Target, ribosome-binding factor A from Bacteroidota: MESRRQQKVASLLKDSMATYFMKKHGDFLGNRVLVSILSVSVTPDMGFARFYVSFLPDKEKQAMVDALNANVRKIRADIAKDLRHALRVIPVIEFYLDDSIAHASHMEELFKKLREEGEL

Starting binder, a 123-residue nanobody: QVQLVESGGGLAKPGGSLRLSCVATGTSGFINAMGWYRQAPGKDRELVAEIYGGGGINYADSVKGRFTISRDDAKNAVYLQMSDLKSEDTAVYYCNINKLYLISSVILAVDYWGQGTRVTVSS

Modelled complex:
């Protein structure tokens, strides 16, 4: 059961990290690998943030997560520049796999939503 | 609607130069890659050059040292400077952009293509 503060911090971190990887995924994984931030969990003391991620294309996922975790200090420093107005201290960051949305039926539903928004 | 407007094709002599331009309209958000592909009669479409938002560039081996790709993010434009043109460069050139969308926490990529502009290299 997360507090309001934990939920607000998790949402802020999720949005910042999602935007960061839309711009910078090539720095860590290669230009053709896309990273989605599915959820973020923050500990009660605000010391740690766990990022649950998925990748496209859906292969070699553990190696990709390992590459992100090998670079967490740089990633944390980069998002801290954007978040210094909202957070005094950025939690320690860890990345974990989440496979819940890799199924083809989920992709079809997401493309349907994109069409409904007039982007396609 | 995303729309790509290409210009700059035409006729050139061997050793000559052309500059292709492509401007994307109707797009807001993140363009992962912009690039040029070409298709000669009877052949498959092939990558010529692509440039990523982070600065990475990829060229086909056949054009390295002769062609230069660049992008202008403020205009959502991509350019191909073609120098030292050869008859083998004769093809229809297509602009491509790879646009990222964030839907329900998932990042999706969609490719968009221009109508094509003809480049003919002949003496």
């Amino acid at each position: 059961m997360e507090s309001r503060r934990q939920q607000k911090v998790a949402s802020l971190l999720k949005d910042s990290m999602a935007t960061y990887f839309m711009k910078k995924h090539g720095d860590f994984l290669g230009n053709r690998v896309l990273v989605s931030i599915l959820s973020v969990s923050v500990t009660p003391d605000m010391g740690f943030a766990r990022f649950y991620v998925s990748f496209l294309p859906d292969k070699e996922k553990q190696a990709m997560v390992d590459a992100l975790n090998a670079n967490v200090r740089k990633i944390r420093a980069d998002i801290a520049k954007d978040l210094r107005h909202a957070l005094r201290v950025i939690p320690v960051i860890e990345f974990y796999l989440d496979d819940s949305i890799a199924h083809a039926s989920h992709m079809e539903e997401l493309f349907k939503k994109l069409r409904e928004e007039g982007e396609l | 609607q995303v729309q790509l407007v290409e210009s700059g094709g035409g006729l050139a002599k061997p050793g000559g130069s052309l500059r292709l331009s492509c401007v994307a309209t109707g797009t807001s958000g993140f363009i992962n890659a912009m690039g040029w592909y070409r298709q000669a009669p009877g052949k498959d479409r092939e990558l010529v050059a692509e440039i990523y938002g982070g600065g990475g560039i990829n060229y086909a081996d056949s054009v390295k040292g002769r062609f230069t790709i660049s992008r202008d993010d403020a205009k959502n434009a991509v350019y191909l400077q073609m120098s030292d043109l050869k008859s083998e460069d004769t093809a229809v050139y297509y602009c491509n952009i790879n646009k990222l969308y964030l839907i329900s926490s998932v990042i999706l990529a969609v490719d968009y293509w221009g109508q094509g502009t003809r480049v003919t290299v002949s003496s």

The site spanned the target's helical residues K14, M22, K23, H25, L110, F111 and L114, strand residues L34 and S36, and loop residues N31, R32, E119 and L120. The nanobody's CDR1 lay against M22–H25, its CDR2 met N31 and R32, and its CDR3 reached across the strand to the C-terminal region. Numbering is sequential along each chain, not by an antibody scheme. All structures and binding outcomes described here were computed, not measured. Each candidate was compared with its parent, the best design up to that point.

The first candidate, Y52F in CDR2, made the modelled interaction stronger. Tyrosine had rested against target N31 and R32 and hydrogen-bonded to R32. Phenylalanine kept the packing without the bond, suggesting that the ring mattered and that the hydroxyl did not repay the cost of shedding its water. This candidate became the parent.

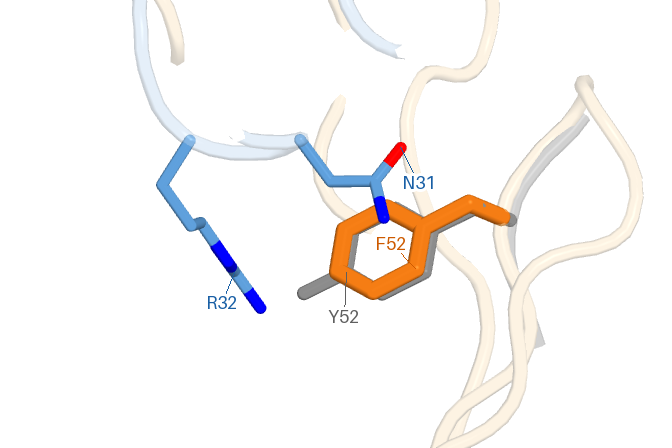
Y52F beside target N31 and R32, with the old side chain gray, the new one orange and target residues blue. Each close-up shows one of several predicted models, with close polar atoms joined by dashes; the discussion ignores those that don't recur across predictions.

F30L in CDR1 produced a large predicted loss. Leucine still touched target M22 and K23, and binder L102 gained contact with M22, but binder N32 lost its hydrogen bond to the backbone of target N31. A flat ring may cover the long methionine and lysine side chains better than a smaller, branched group. F30 was retained.

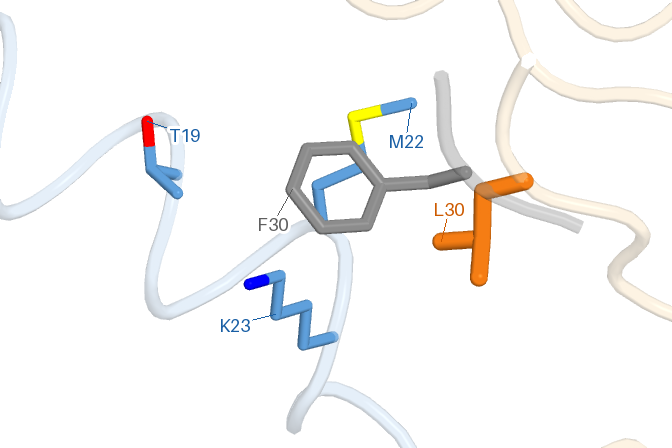
F30L with target T19, M22 and K23.

With S105I in CDR3, the modelled interaction became weaker. Serine's hydrogen bond to target K14 gave way to a nonpolar contact with L38. That exchange was apparently a poor one, perhaps because the loop had little room for a bulky residue here, and serine stayed.

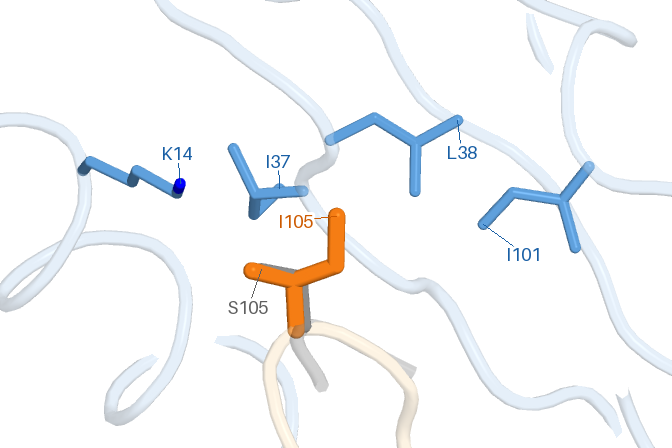
S105I with target K14, I37, L38 and I101.

The combination of F52Y, L100I, L102F and V106A was predicted to be severely damaging and was discarded. In the parent, binder L100 had lain against target M22 and L34, L102 had grazed A18 and M22, and V106 had met L110. The candidate restored the tyrosine at 52 and reshaped all three of these nonpolar side chains. No reliable complex emerged, and the loss could not be assigned to any one mutation.

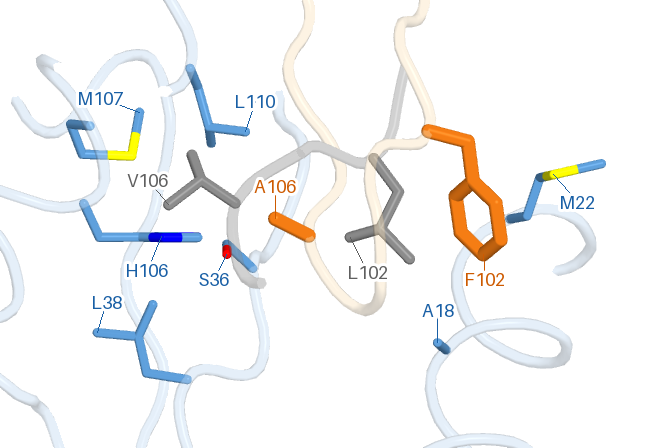
V106A and L102F with target A18, M22, S36, L38, H106, M107 and L110.

L100Q was predicted to be tolerated, without enough benefit to displace the parent. Glutamine preserved leucine's contacts with target M22 and L34, probably through its methylene groups. Binder A109 gained contact with L34, while the hydrogen bond from binder N32 to target H25 and the salt bridge from binder K99 to target E119 disappeared.

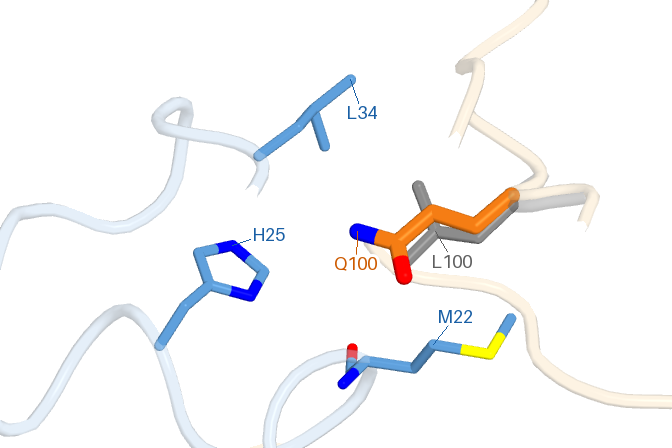
L100Q with target M22, H25 and L34.

N32I in CDR1 caused a large predicted loss and was dropped. The asparagine had hydrogen-bonded to target H25 and the backbone of N31, which an isoleucine side chain cannot do. Losing these bonds was a plausible cause, although the new complex was too uncertain to inspect.

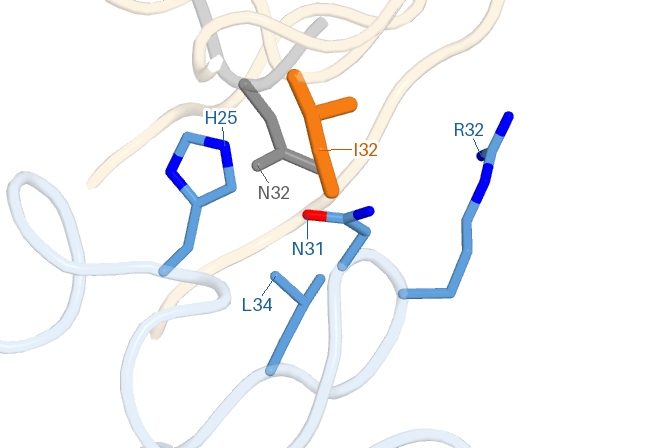
N32I with target H25, N31, R32 and L34.

D111W in CDR3 was predicted to be highly damaging. Aspartate had made no consistent contact with the target, and the tryptophan variant could not be placed reliably, so the contacts offered no explanation. The large ring may have disturbed the loop, or the negative charge may have helped indirectly. D111 was kept.

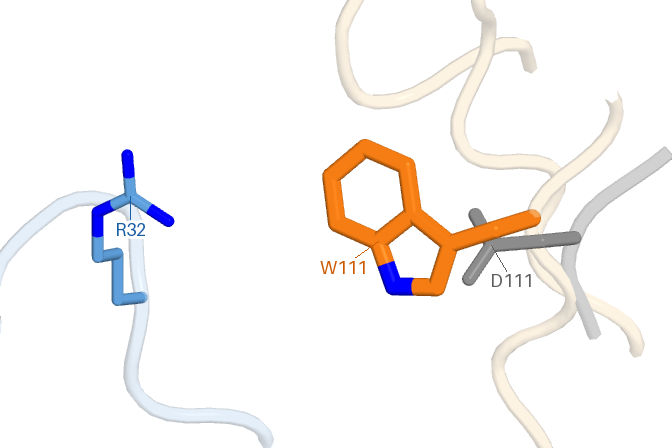
D111W with target R32.

F30Y gave a predicted gain and was carried forward. Tyrosine lay against target M22 and K23, as phenylalanine had. Together with the leucine result, this pointed to a preference for an aromatic ring, though no new contact accounted for the benefit of the hydroxyl.

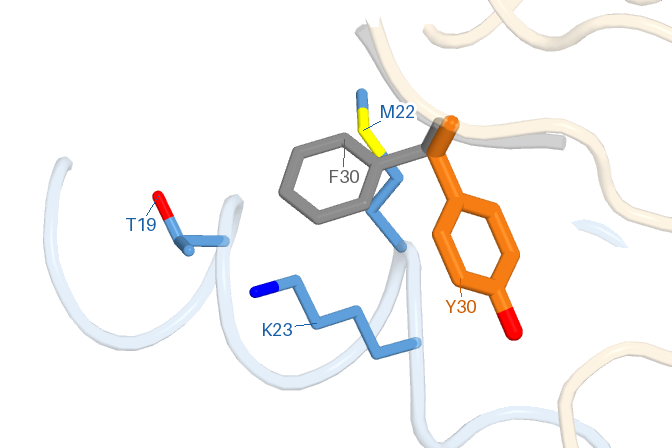
F30Y with target T19, M22 and K23.

G54N in CDR2 left the modelled interaction essentially unchanged. Glycine had made no steady contact, whereas asparagine hydrogen-bonded to target N31. Such a bond may do little more than replace one to water, and the parent was retained.

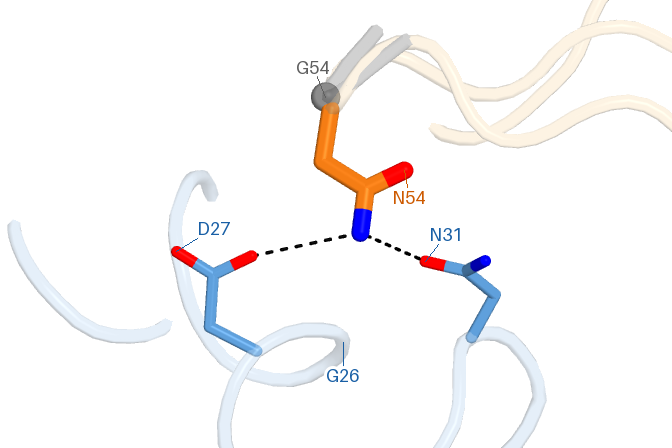
G54N with target G26, D27 and N31.

Combining S28R, S105G, V106D and A109G led to a large predicted loss, and the parent stood. Binder S28 had had no regular target partner, S105 had bonded to K14, V106 had touched L110, and A109 had brushed L34. A carboxylate beside L110 could be costly, as could the flexibility of two new glycines, but no dependable arrangement was found and the effects were not separable.

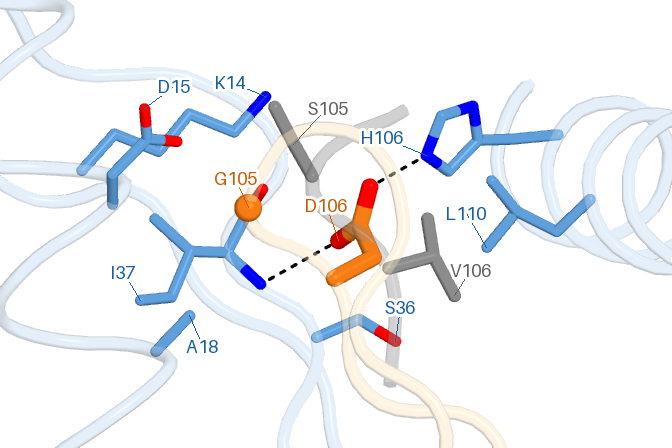
V106D and S105G with target K14, D15, A18, S36, I37, H106 and L110.

The set G54N, N98Q, S105G and A109G was predicted to be advantageous and became the parent. Binder N54 bonded to target N31, Q98 lightly touched L34 as well as R32, and G109 remained marginally in contact with L34. G105 exchanged serine's bond to K14 for a backbone-to-backbone hydrogen bond with I37.

Nearby, binder L102 settled against target A18, I107 reached V35, and S104 made a backbone hydrogen bond with K14, while I103 and S104 both left K113. Glycine may have let the loop approach the strand more closely, but no single mutation could be credited, and G54N alone had been neutral. Since both glycines were accommodated here, S28R or V106D became the likelier source of the preceding loss.

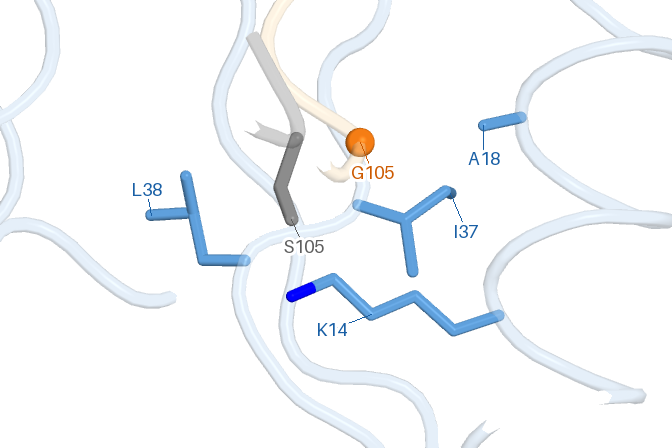
S105G with target K14, A18, I37 and L38.

G56H in CDR2 made no appreciable difference to predicted binding and was not adopted. Histidine turned glycine's faint contact with target N31 into a hydrogen bond. As at position 54, an extra bond to N31 seemed to offer little on its own.

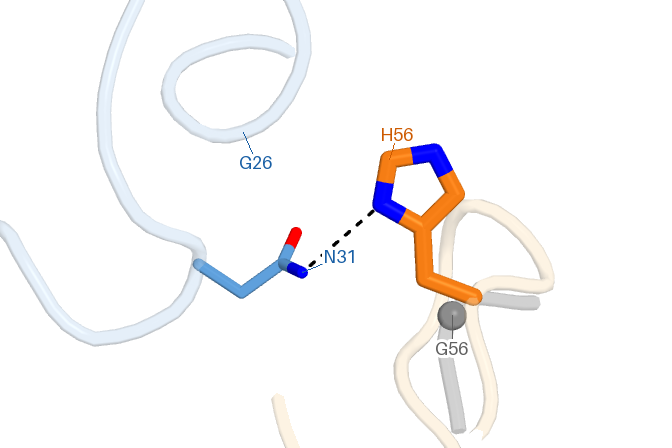
G56H with target G26 and N31.

G105L weakened the modelled interaction. Leucine contacted target L38, but the backbone bond to I37 was lost. Binder L102 also left A18 and M22, and S104 lost its bond to K14, while I103 and S104 returned to K113 and V106 touched target I101. Like the isoleucine result, this suggested that bulk at 105 held the loop in a less favorable position, so glycine remained.

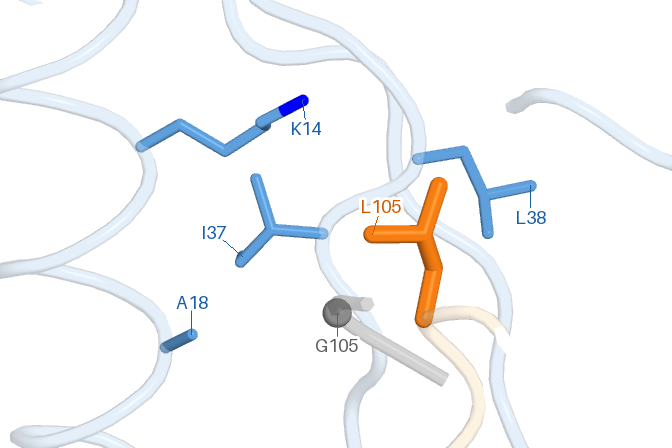
G105L with target K14, A18, I37 and L38.

Y112K was predicted to be tolerated, and the parent was unchanged. Lysine, like tyrosine, hydrogen-bonded to the backbone of target E119, while binder I103 and V106 picked up contacts with K113 and H106, respectively. A donor with sufficient reach appeared to serve without the ring.

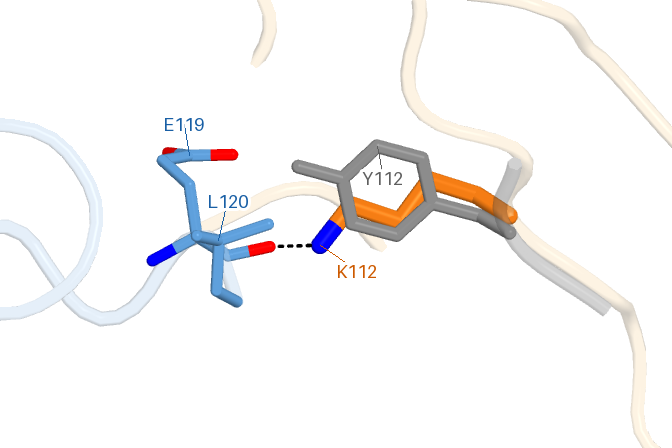
Y112K with target E119 and L120.

V106R was neutral in the predictions and was not carried forward. Valine had touched target M107 in this parent, whereas arginine lay along L38, H106 and L110 and hydrogen-bonded to H106. Its long aliphatic stem probably supplied nonpolar contact, but the wider reach brought no net advantage.

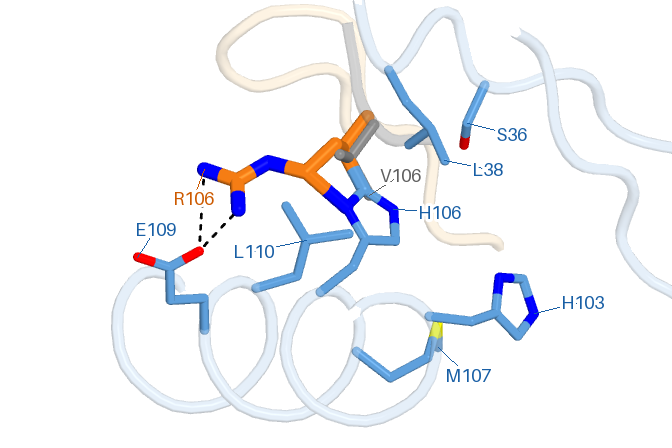
V106R with target S36, L38, H103, H106, M107, E109 and L110.

The best design carried F30Y, Y52F, G54N, N98Q, S105G and A109G. It showed a large predicted gain over the starting nanobody, and its interface was modelled with confidence.

Final sequence: QVQLVESGGGLAKPGGSLRLSCVATGTSGYINAMGWYRQAPGKDRELVAEIFGNGGINYADSVKGRFTISRDDAKNAVYLQMSDLKSEDTAVYYCNIQKLYLISGVILGVDYWGQGTRVTVSS

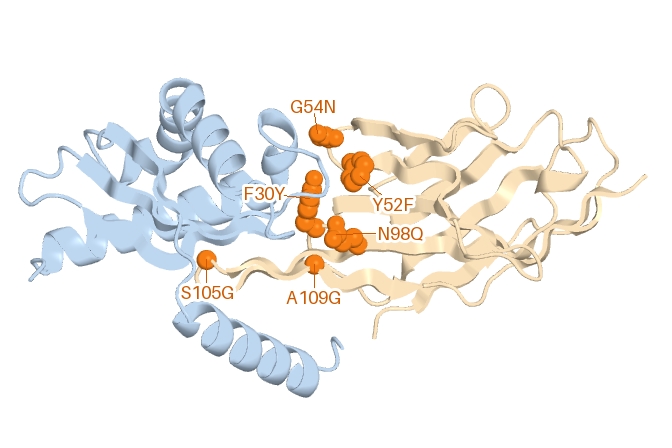
The final complex, with the target pale blue, the binder pale orange and side chains that differ from the start as orange spheres.

Overall, the predictions favored aromatic rings at two binder positions: tyrosine at 30, against target M22 and K23, and phenylalanine at 52, against N31 and R32. They also favored asparagine at 32, bonded to H25 and N31. In CDR3, the preferred design had glycine at 105, with the backbone at 105 and 107 bonding to target I37 and S36. Nonpolar L100, L102, I107, L108 and V110 together covered target A18, M22, L34, F111 and L120, and binder E50 paired with target R32, although of these only L100 was varied alone.

Binder positions 100, 106 and 112 accepted long polar side chains, while added hydrogen bonds from 54 or 56 brought no clear predicted benefit alone. The predictions argued against leucine at 30, isoleucine at 32, bulky aliphatic residues at 105 and tryptophan in place of D111.